Side-chain replacements in a minibinder against an anti-sigma factor antagonist

The target is an anti-sigma factor antagonist from Streptomycetaceae.

Target sequence: MSRLTITARDSATGPVLGIVGDLDHATAPELRRVVDSLPGIRGRLLVLELAGLEFCDSSGITALLAARNLATEMSGDIALAAVPANTARILRIIGLDRVFTLHPDLPTATAPTPQGADHRNRVTRD

Starting binder sequence: SKIRQFIFEKPKDAKEILKRAKEYAKKKGLEALEGPNRLEFIDEGDAFILILKDGKLTLLLIPYNN

Modelled complex:
Amino acid sequence: MSRLTITARDSATGPVLGIVGDLDHATAPELRRVVDSLPGIRGRLLVLELAGLEFCDSSGITALLAARNLATEMSGDIALAAVPANTARILRIIGLDRVFTLHPDLPTATAPTPQGADHRNRVTRD
Amino acid sequence: SKIRQFIFEKPKDAKEILKRAKEYAKKKGLEALEGPNRLEFIDEGDAFILILKDGKLTLLLIPYNN
């Protein structure tokens, strides 16, 4: 009976981890293990989809930071999608919204650039 | 709703978190009780208490609806 479920899948931008349940002292090691063994992270965007996150404490936040550190060590990046409101507020209060890119949902976090690699202006699209 | 506690044990992080929390409260226009090693404010009905002691920062979130 696991209080944390992690699903891993690939997307056009990189690996995506769906995280459901409680991320706390007891379960944070599972997230660390999954990220440590995750193939395909080098040079790509790791997205953590948190719509199903029911609880997150300081151990959980530390595990999110560890995931970011690994992604940047691998010359990649990290983004968080669909962070529950109370967790997002804690991240903002402690200033980690400058560390994590926060997207409202998974499609936004995995959206391609409008003009391939050249970052042309996207302002004409809603 | 249950009380949530966050403890940050690295001294450099603890001081930085308190500084950023004070900036957050100020930017949102919240009335805050500030001291050199503490901060208390209400945000969206919930109470936040941050205490810097012995190089550790404790952040308490006390939900309005217990």
């Amino acid at each position: 009976m696991s209080r944390l479920t992690i699903t891993a899948r690939d997307s056009a931008t990189g690996p995506v981890l769906g995280i459901v349940g409680d991320l706390d002292h007891a379960t944070a090691p599972e997230l660390r293990r999954v990220v440590d063994s995750l193939p395909g992270i080098r040079g790509r965007l790791l997205v953590l989809e948190l719509a199903g996150l029911e609880f997150c404490d300081s151990s959980g936040i530390t595990a999110l930071l560890a995931a970011r550190n690994l992604a940047t060590e691998m010359s990649g990046d990290i983004a968080l999608a669909a962070v529950p409101a109370n967790t997002a507020r804690i991240l903002r209060i402690i200033g980690l919204d400058r560390v994590f890119t926060l997207h409202p949902d998974l499609p936004t976090a995995t959206a391609p650039t409008p003009q391939g690699a050249d970052h042309r202006n996207r302002v004409t699209r809603d | 709703s249950k009380i949530r506690q966050f403890i940050f044990e690295k001294p450099k992080d603890a001081k930085e978190i308190l500084k950023r929390a004070k900036e957050y409260a100020k930017k949102k226009g919240l009335e805050a009780l500030e001291g050199p090693n503490r901060l208390e404010f209400i945000d969206e009905g919930d109470a936040f208490i941050l205490i810097l002691k012995d190089g550790k920062l404790t952040l308490l979130l006390i939900p309005y609806n217990n």

Every structure and binding outcome here is predicted by computation rather than measured.

Q: With the starting binder as the parent sequence, is A14->N/D46->V predicted to leave binding intact?

A: No, it greatly impairs predicted binding. Binder D46 forms a salt bridge with target R89, which valine cannot do, while A14 in the binder's first helix has no steady contact. The variant cannot be placed reliably on the target. The lost charge pair may matter in this parent, but the two replacements are not tested separately.

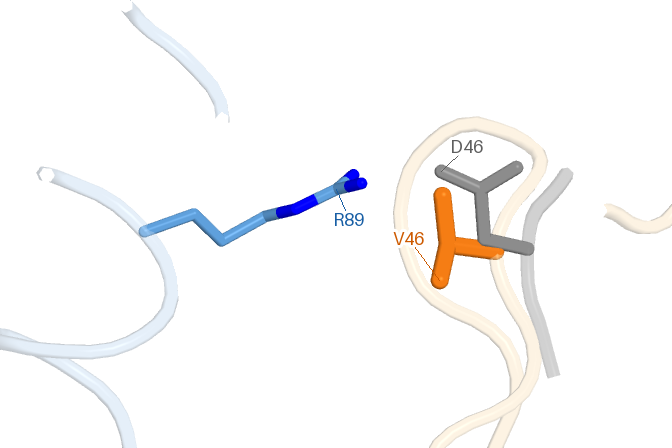
D46->V near target R89, with the variant laid onto the parent's pose, the old side chain gray, the new one orange and the target residue blue. These views use one predicted model apiece and draw its polar contacts as dashes; only those that persist from model to model count as bonds in the text.

Q: Does the D43->Q/D46->L variant enhance predicted binding?

A: No, it sharply reduces predicted binding. Both binder aspartates pair with target R89, and D43 adds a backbone hydrogen bond to it. Neutral glutamine and leucine cannot form salt bridges, and no dependable complex emerges, suggesting that the starting binder leans on this acidic patch.

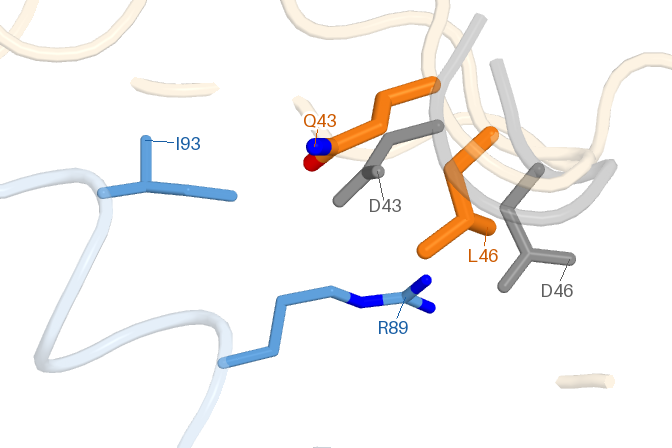
D43->Q/D46->L beside target R89 and I93.

Q: Should the F6->W/F8->I variant bind worse than the parent sequence?

A: Yes, it is predicted to bind worse. On the binder's first strand, F6 rests against target C56, D57, S58, I61 and I90, and F8 meets target I94. Enlarging one ring and removing the other may spoil the fit even though both positions stay hydrophobic, but the new arrangement is too uncertain to tell.

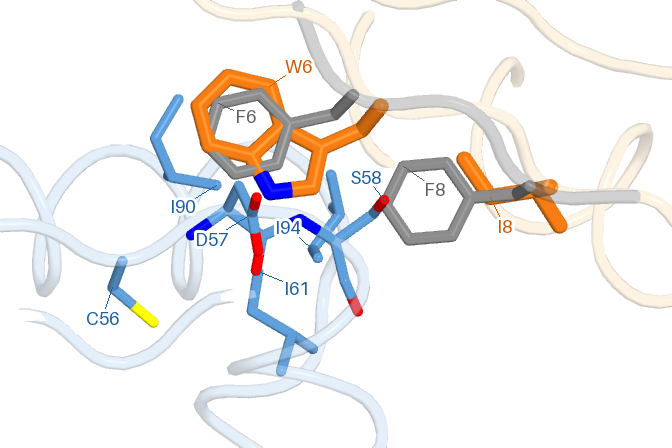
F6->W/F8->I among target C56, D57, S58, I61, I90 and I94.

Q: Is I7->V a help, a hindrance, or neither for predicted binding?

A: Neither, really. Binder I7 only grazes target S58. The shorter valine makes a backbone hydrogen bond there, and binder F8 gains contact with target I61, yet these additions bring no clear benefit. The parent sequence stays as it is.

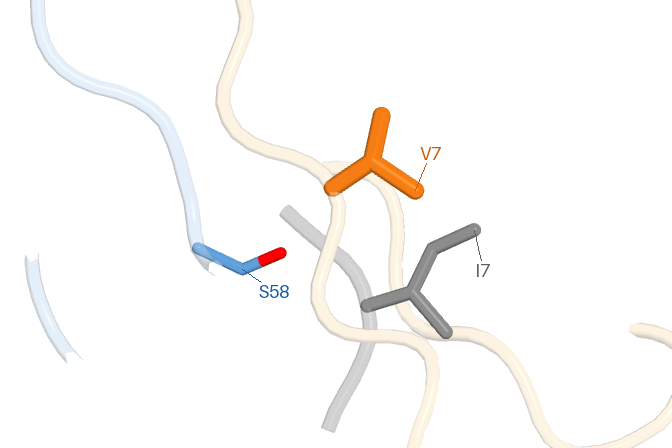
I7->V next to target S58.

Q: True or false: compared with the parent sequence, Y24->Q/L61->K changes predicted binding very little.

A: False; predicted binding deteriorates. Binder Y24 lies against target R92 and I93, whereas binder L61 has no steady partner. Glutamine gives up a broad aromatic face, and lysine adds a positive charge. Without a trustworthy model of the complex, either could be responsible.

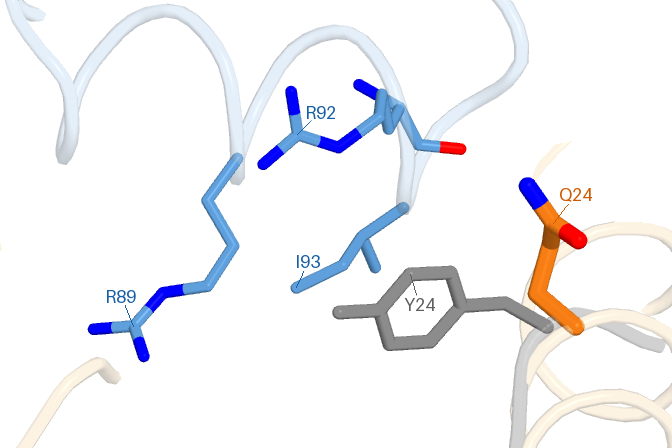
Y24->Q laid onto the parent's pose, with target R89, R92 and I93.

Q: Would the binder be expected to bind better or worse after Y24->L/D46->Q?

A: Far worse, by prediction. The binder loses both the ring that covers target R92 and I93 and a negative charge paired with target R89. Leucine stays hydrophobic and glutamine stays polar, but together they appear to be poor substitutes, and how the variant sits on the target is unresolved.

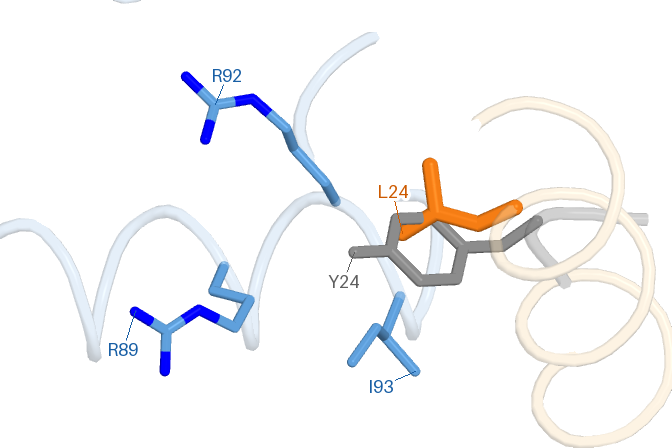
Y24->L beside target R89, R92 and I93.

Q: Is F8->W/L59->V predicted to leave binding intact?

A: No, it impairs predicted binding. Binder F8 contacts target I94, and binder L59 lightly brushes target I90, I93 and I94. A larger ring might crowd this hydrophobic patch, or the shorter valine might leave a gap. The modelled complex is too doubtful to distinguish these possibilities.

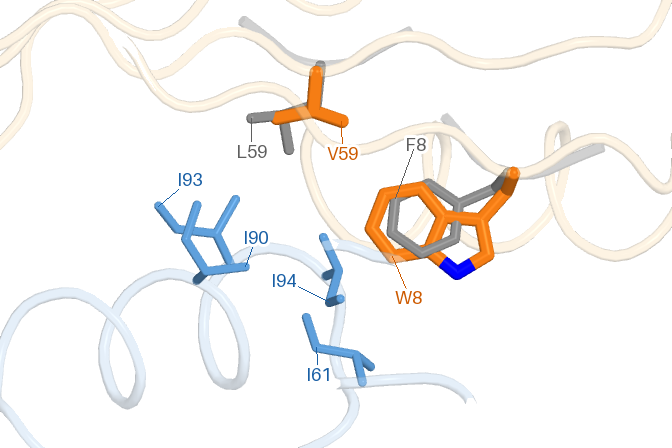
F8->W/L59->V with target I61, I90, I93 and I94.

Q: Does the L61->Q variant enhance predicted binding?

A: Yes, it greatly enhances predicted binding. On the binder's fifth strand, L61 makes no lasting contact, whereas Q61 forms a hydrogen bond with N86 in a target helix. An amide can donate and accept hydrogen bonds, so it probably suits this polar neighbor better than leucine does. This single replacement is carried forward into the parent sequence.

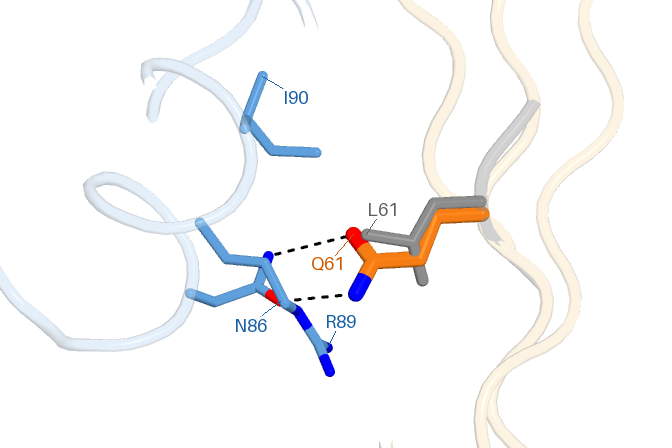
L61->Q near target N86, R89 and I90.

Q: Should the F6->Y/R20->S variant bind worse than the parent sequence?

A: No, it is predicted to bind better. Binder Y6 keeps the ring's contacts with target D57, I61 and I90. Binder R20 touches target I94 and G95 but brings its positive charge close to target R98; serine keeps the I94 contact without that charge. Relief of repulsion is a plausible reason, though neither replacement is isolated. Both join the parent sequence.

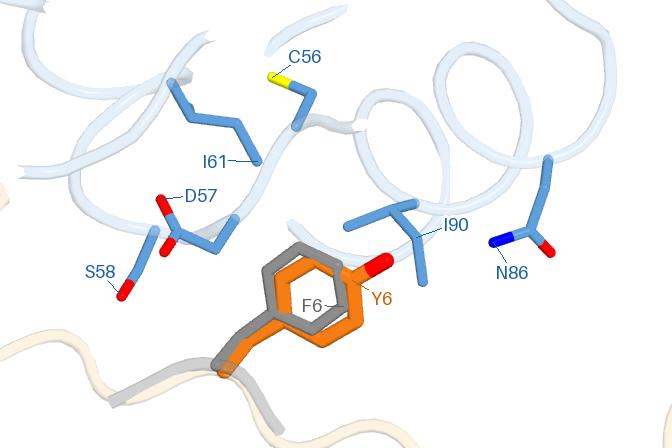
F6->Y among target C56, D57, S58, I61, N86 and I90.

Q: What is the predicted verdict on Y6->H/F8->A: a help, a hindrance, or neither?

A: A large hindrance. The binder's two rings cover target D57, I61, I90 and I94, while H6 only skims target D57 and S58, and A8 scarcely reaches S58. The loss of hydrophobic coverage probably outweighs gains elsewhere, including hydrogen bonds from binder S20 to the backbone of target I93 and G95.

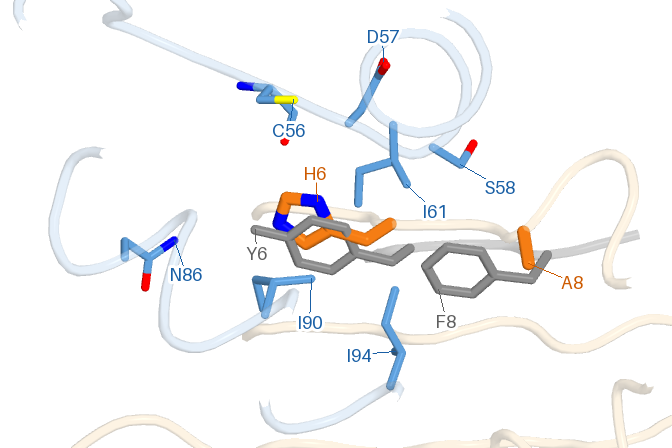
Y6->H/F8->A with target D57, S58, I61, I90 and I94.

Q: True or false: Y6->T/I17->V changes predicted binding very little.

A: False; predicted binding deteriorates severely. Binder T6 meets target S58 in place of D57, I61 and I90. Binder V17 still touches target I94, as I17 does, but binder F41 loses target I93. Together with the previous trial, this suggests that position 6 needs a ring that reaches the target's isoleucines.

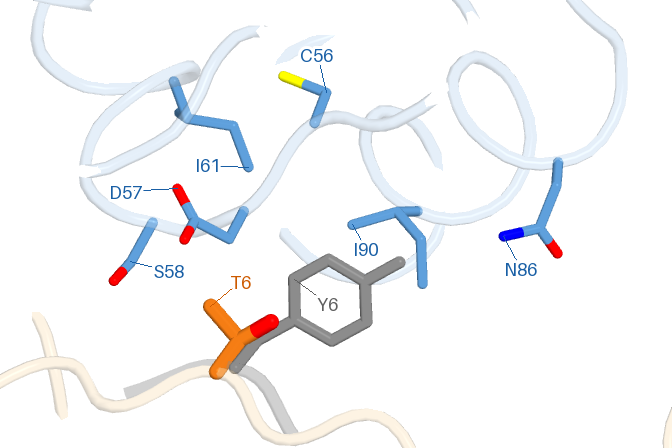
Y6->T near target D57, S58, I61 and I90.

Q: Would the binder be expected to bind better or worse after E16->Q/Y24->E?

A: Worse, according to the prediction. Binder E24 still lies against target R92 and I93, but gains no salt bridge in exchange for the ring. Binder Q16 loses a faint contact with target R98. Binder S20 also slips off target I94, and binder D43 loses its backbone hydrogen bond to target R89, so the fit may loosen more widely.

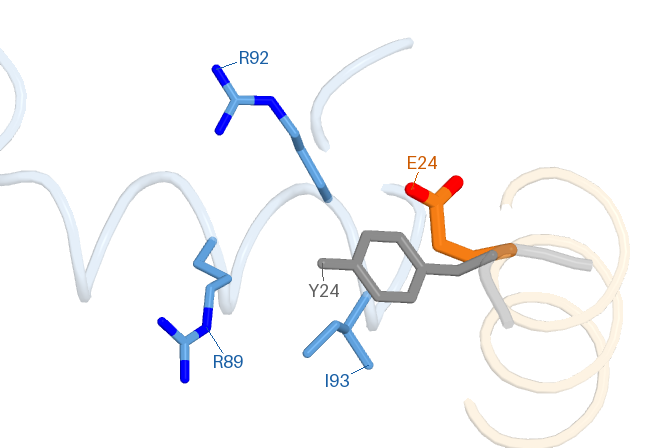
Y24->E beside target R89, R92 and I93.

Q: Is I7->V/F48->R predicted to leave binding intact?

A: No, it badly impairs predicted binding. Binder F48 sits against target R89 and I93. Arginine reaches both but puts like charges together, and the binder loses the D46 salt bridge to R89 and the F41 contact with I93. Binder V7 keeps the backbone hydrogen bond to target S58 and is neutral alone in the starting binder, making R48 the likely cause.

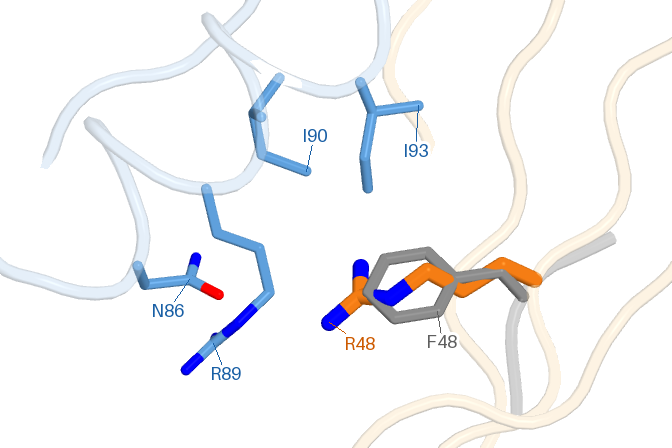
F48->R with target N86, R89, I90 and I93.

Q: Does the D13->L/E16->Y variant enhance predicted binding?

A: Yes, it enhances predicted binding. Binder E16 hardly reaches target R98, whereas Y16 lies on G95 in a target loop and hydrogen bonds to its backbone. Glycine leaves its backbone accessible, which may suit a flat ring tipped with a hydroxyl. Binder L13 adds a light touch on target L65, where D13 has no steady contact. The credit belongs to the pair, and both enter the parent sequence.

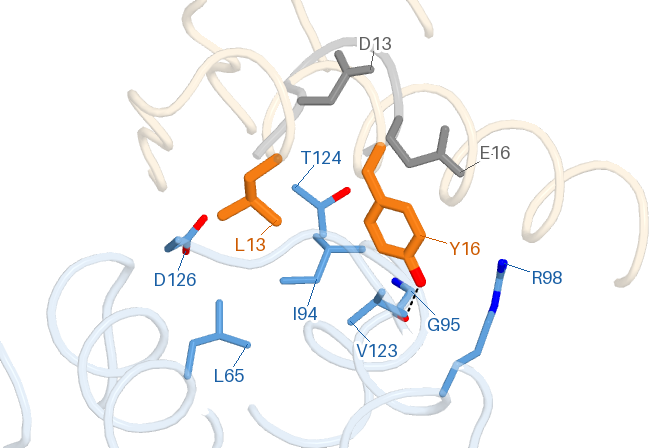
D13->L/E16->Y near target L65, I94, G95 and R98.

Q: Should the S20->W/Y24->I variant bind worse than the parent sequence?

A: Yes, it is predicted to bind far worse. Binder W20 spreads beyond target I94 to G95, L96, R98 and V123, but binder I24 keeps only glancing contacts around target R92 and I93. Binder Y16 loses its hold on G95, and the backbone hydrogen bond between binder A21 and target I93 disappears. The tryptophan may displace useful contacts, though losing the tyrosine could matter as much.

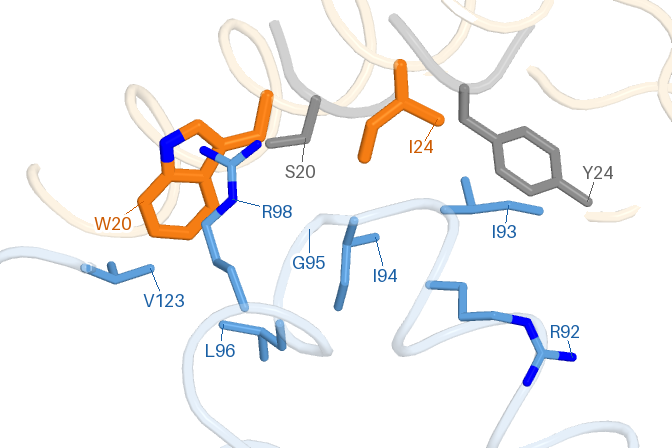
S20->W/Y24->I with target R92, I93, I94, G95, L96, R98 and V123.

Q: Is A21->I a help, a hindrance, or neither for predicted binding?

A: Neither. Binder I21 presses against target I93 and I94, replacing the backbone hydrogen bond that A21 makes with I93. Binder L13 settles onto target L65, while binder F41 loses I93. The gains and losses seem to cancel, and the parent sequence keeps alanine.

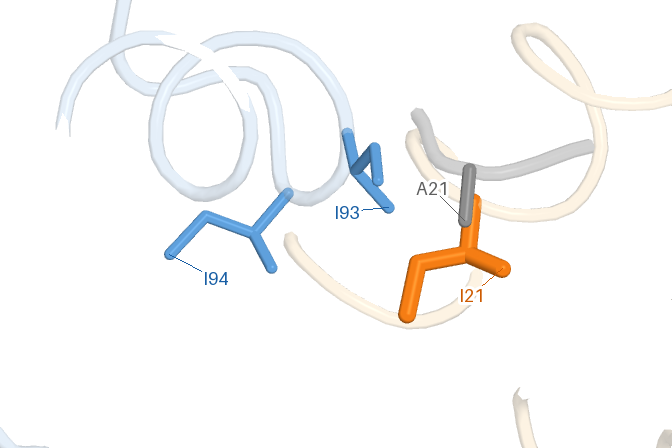
A21->I against target I93 and I94.

Q: True or false: D43->W/D46->K changes predicted binding very little.

A: True. Both salt bridges to target R89 vanish, binder K46 lies against that arginine despite their like charges, and binder W43 just brushes target I93. Binder Y6 gains a hydrogen bond to target N86, and binder L13 contacts target L65, but the contacts do not fully explain the tolerance. Perhaps this parent depends less on the aspartates than the starting binder does. The variant is not carried forward.

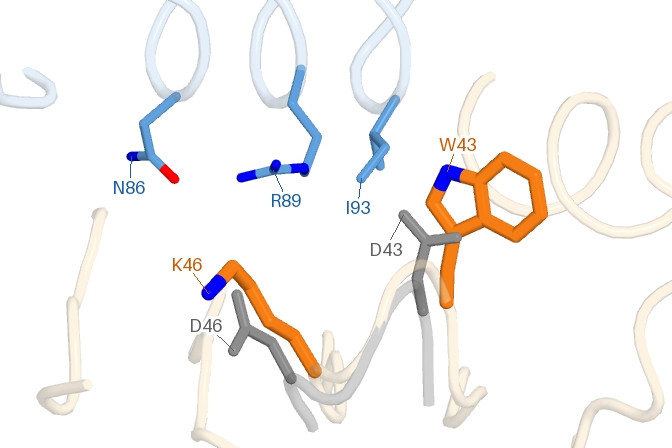
D43->W/D46->K near target N86, R89 and I93.

Q: Would the binder be expected to bind better or worse after R4->F/I17->F?

A: Neither; predicted binding is similar. Binder F4 gives up the marginal contact of R4 with target N86. Binder F17 keeps target I94 and extends to L96, and binder A21 rests on target I93. The added hydrophobic contact brings no clear net gain, so the parent sequence stands.

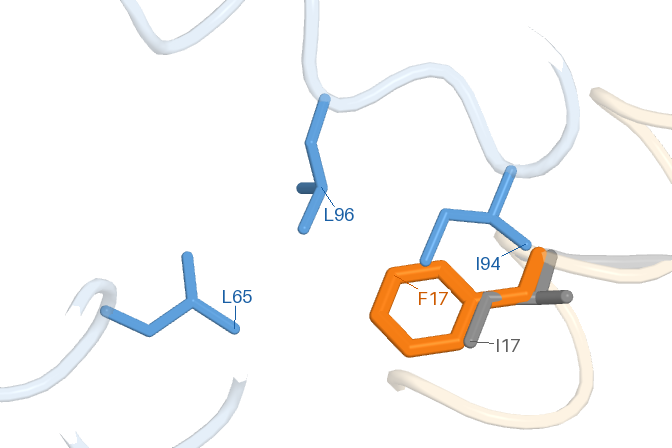
I17->F beside target L65, I94 and L96.

The best design overall carries F6->Y/D13->L/E16->Y/R20->S/L61->Q. Its interface is modelled with confidence, and it is predicted to bind far better than the starting binder.

Final binder sequence: SKIRQYIFEKPKLAKYILKSAKEYAKKKGLEALEGPNRLEFIDEGDAFILILKDGKLTLLQIPYNN

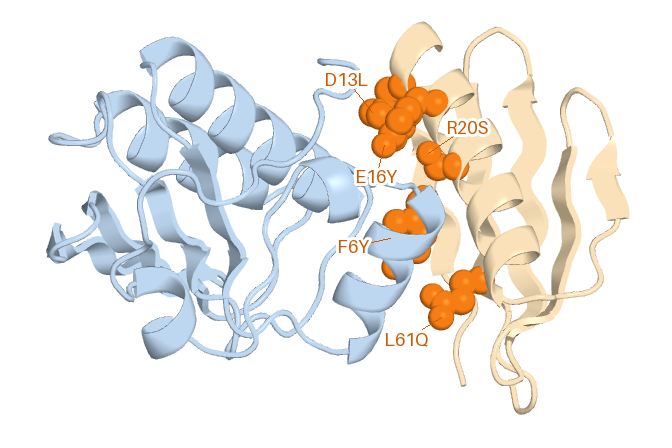
The whole final complex, with the target pale blue, the binder pale orange and the side chains that differ from the start as orange spheres.

The predictions favor a binder that covers target I61, I90, I93 and I94 with hydrophobic side chains: tyrosine or phenylalanine at binder position 6, supported by F8, I17, Y24, F41 and F48. Around that patch, they favor glutamine at binder position 61 to hydrogen bond with target N86, the clearest single gain. They also favor binder Y16 against target G95 and a small, uncharged residue at binder position 20, although each is tested only alongside another replacement.

Acidic side chains at binder positions 43 and 46 complement target R89 and appear important in the starting binder, but the final design tolerates tryptophan and lysine there. The predictions argue against positive charge at binder position 48 and possibly 20, against losing the rings at 6, 8 and 24, and against bulk that adds contacts at the expense of hydrogen bonds to the target's backbone.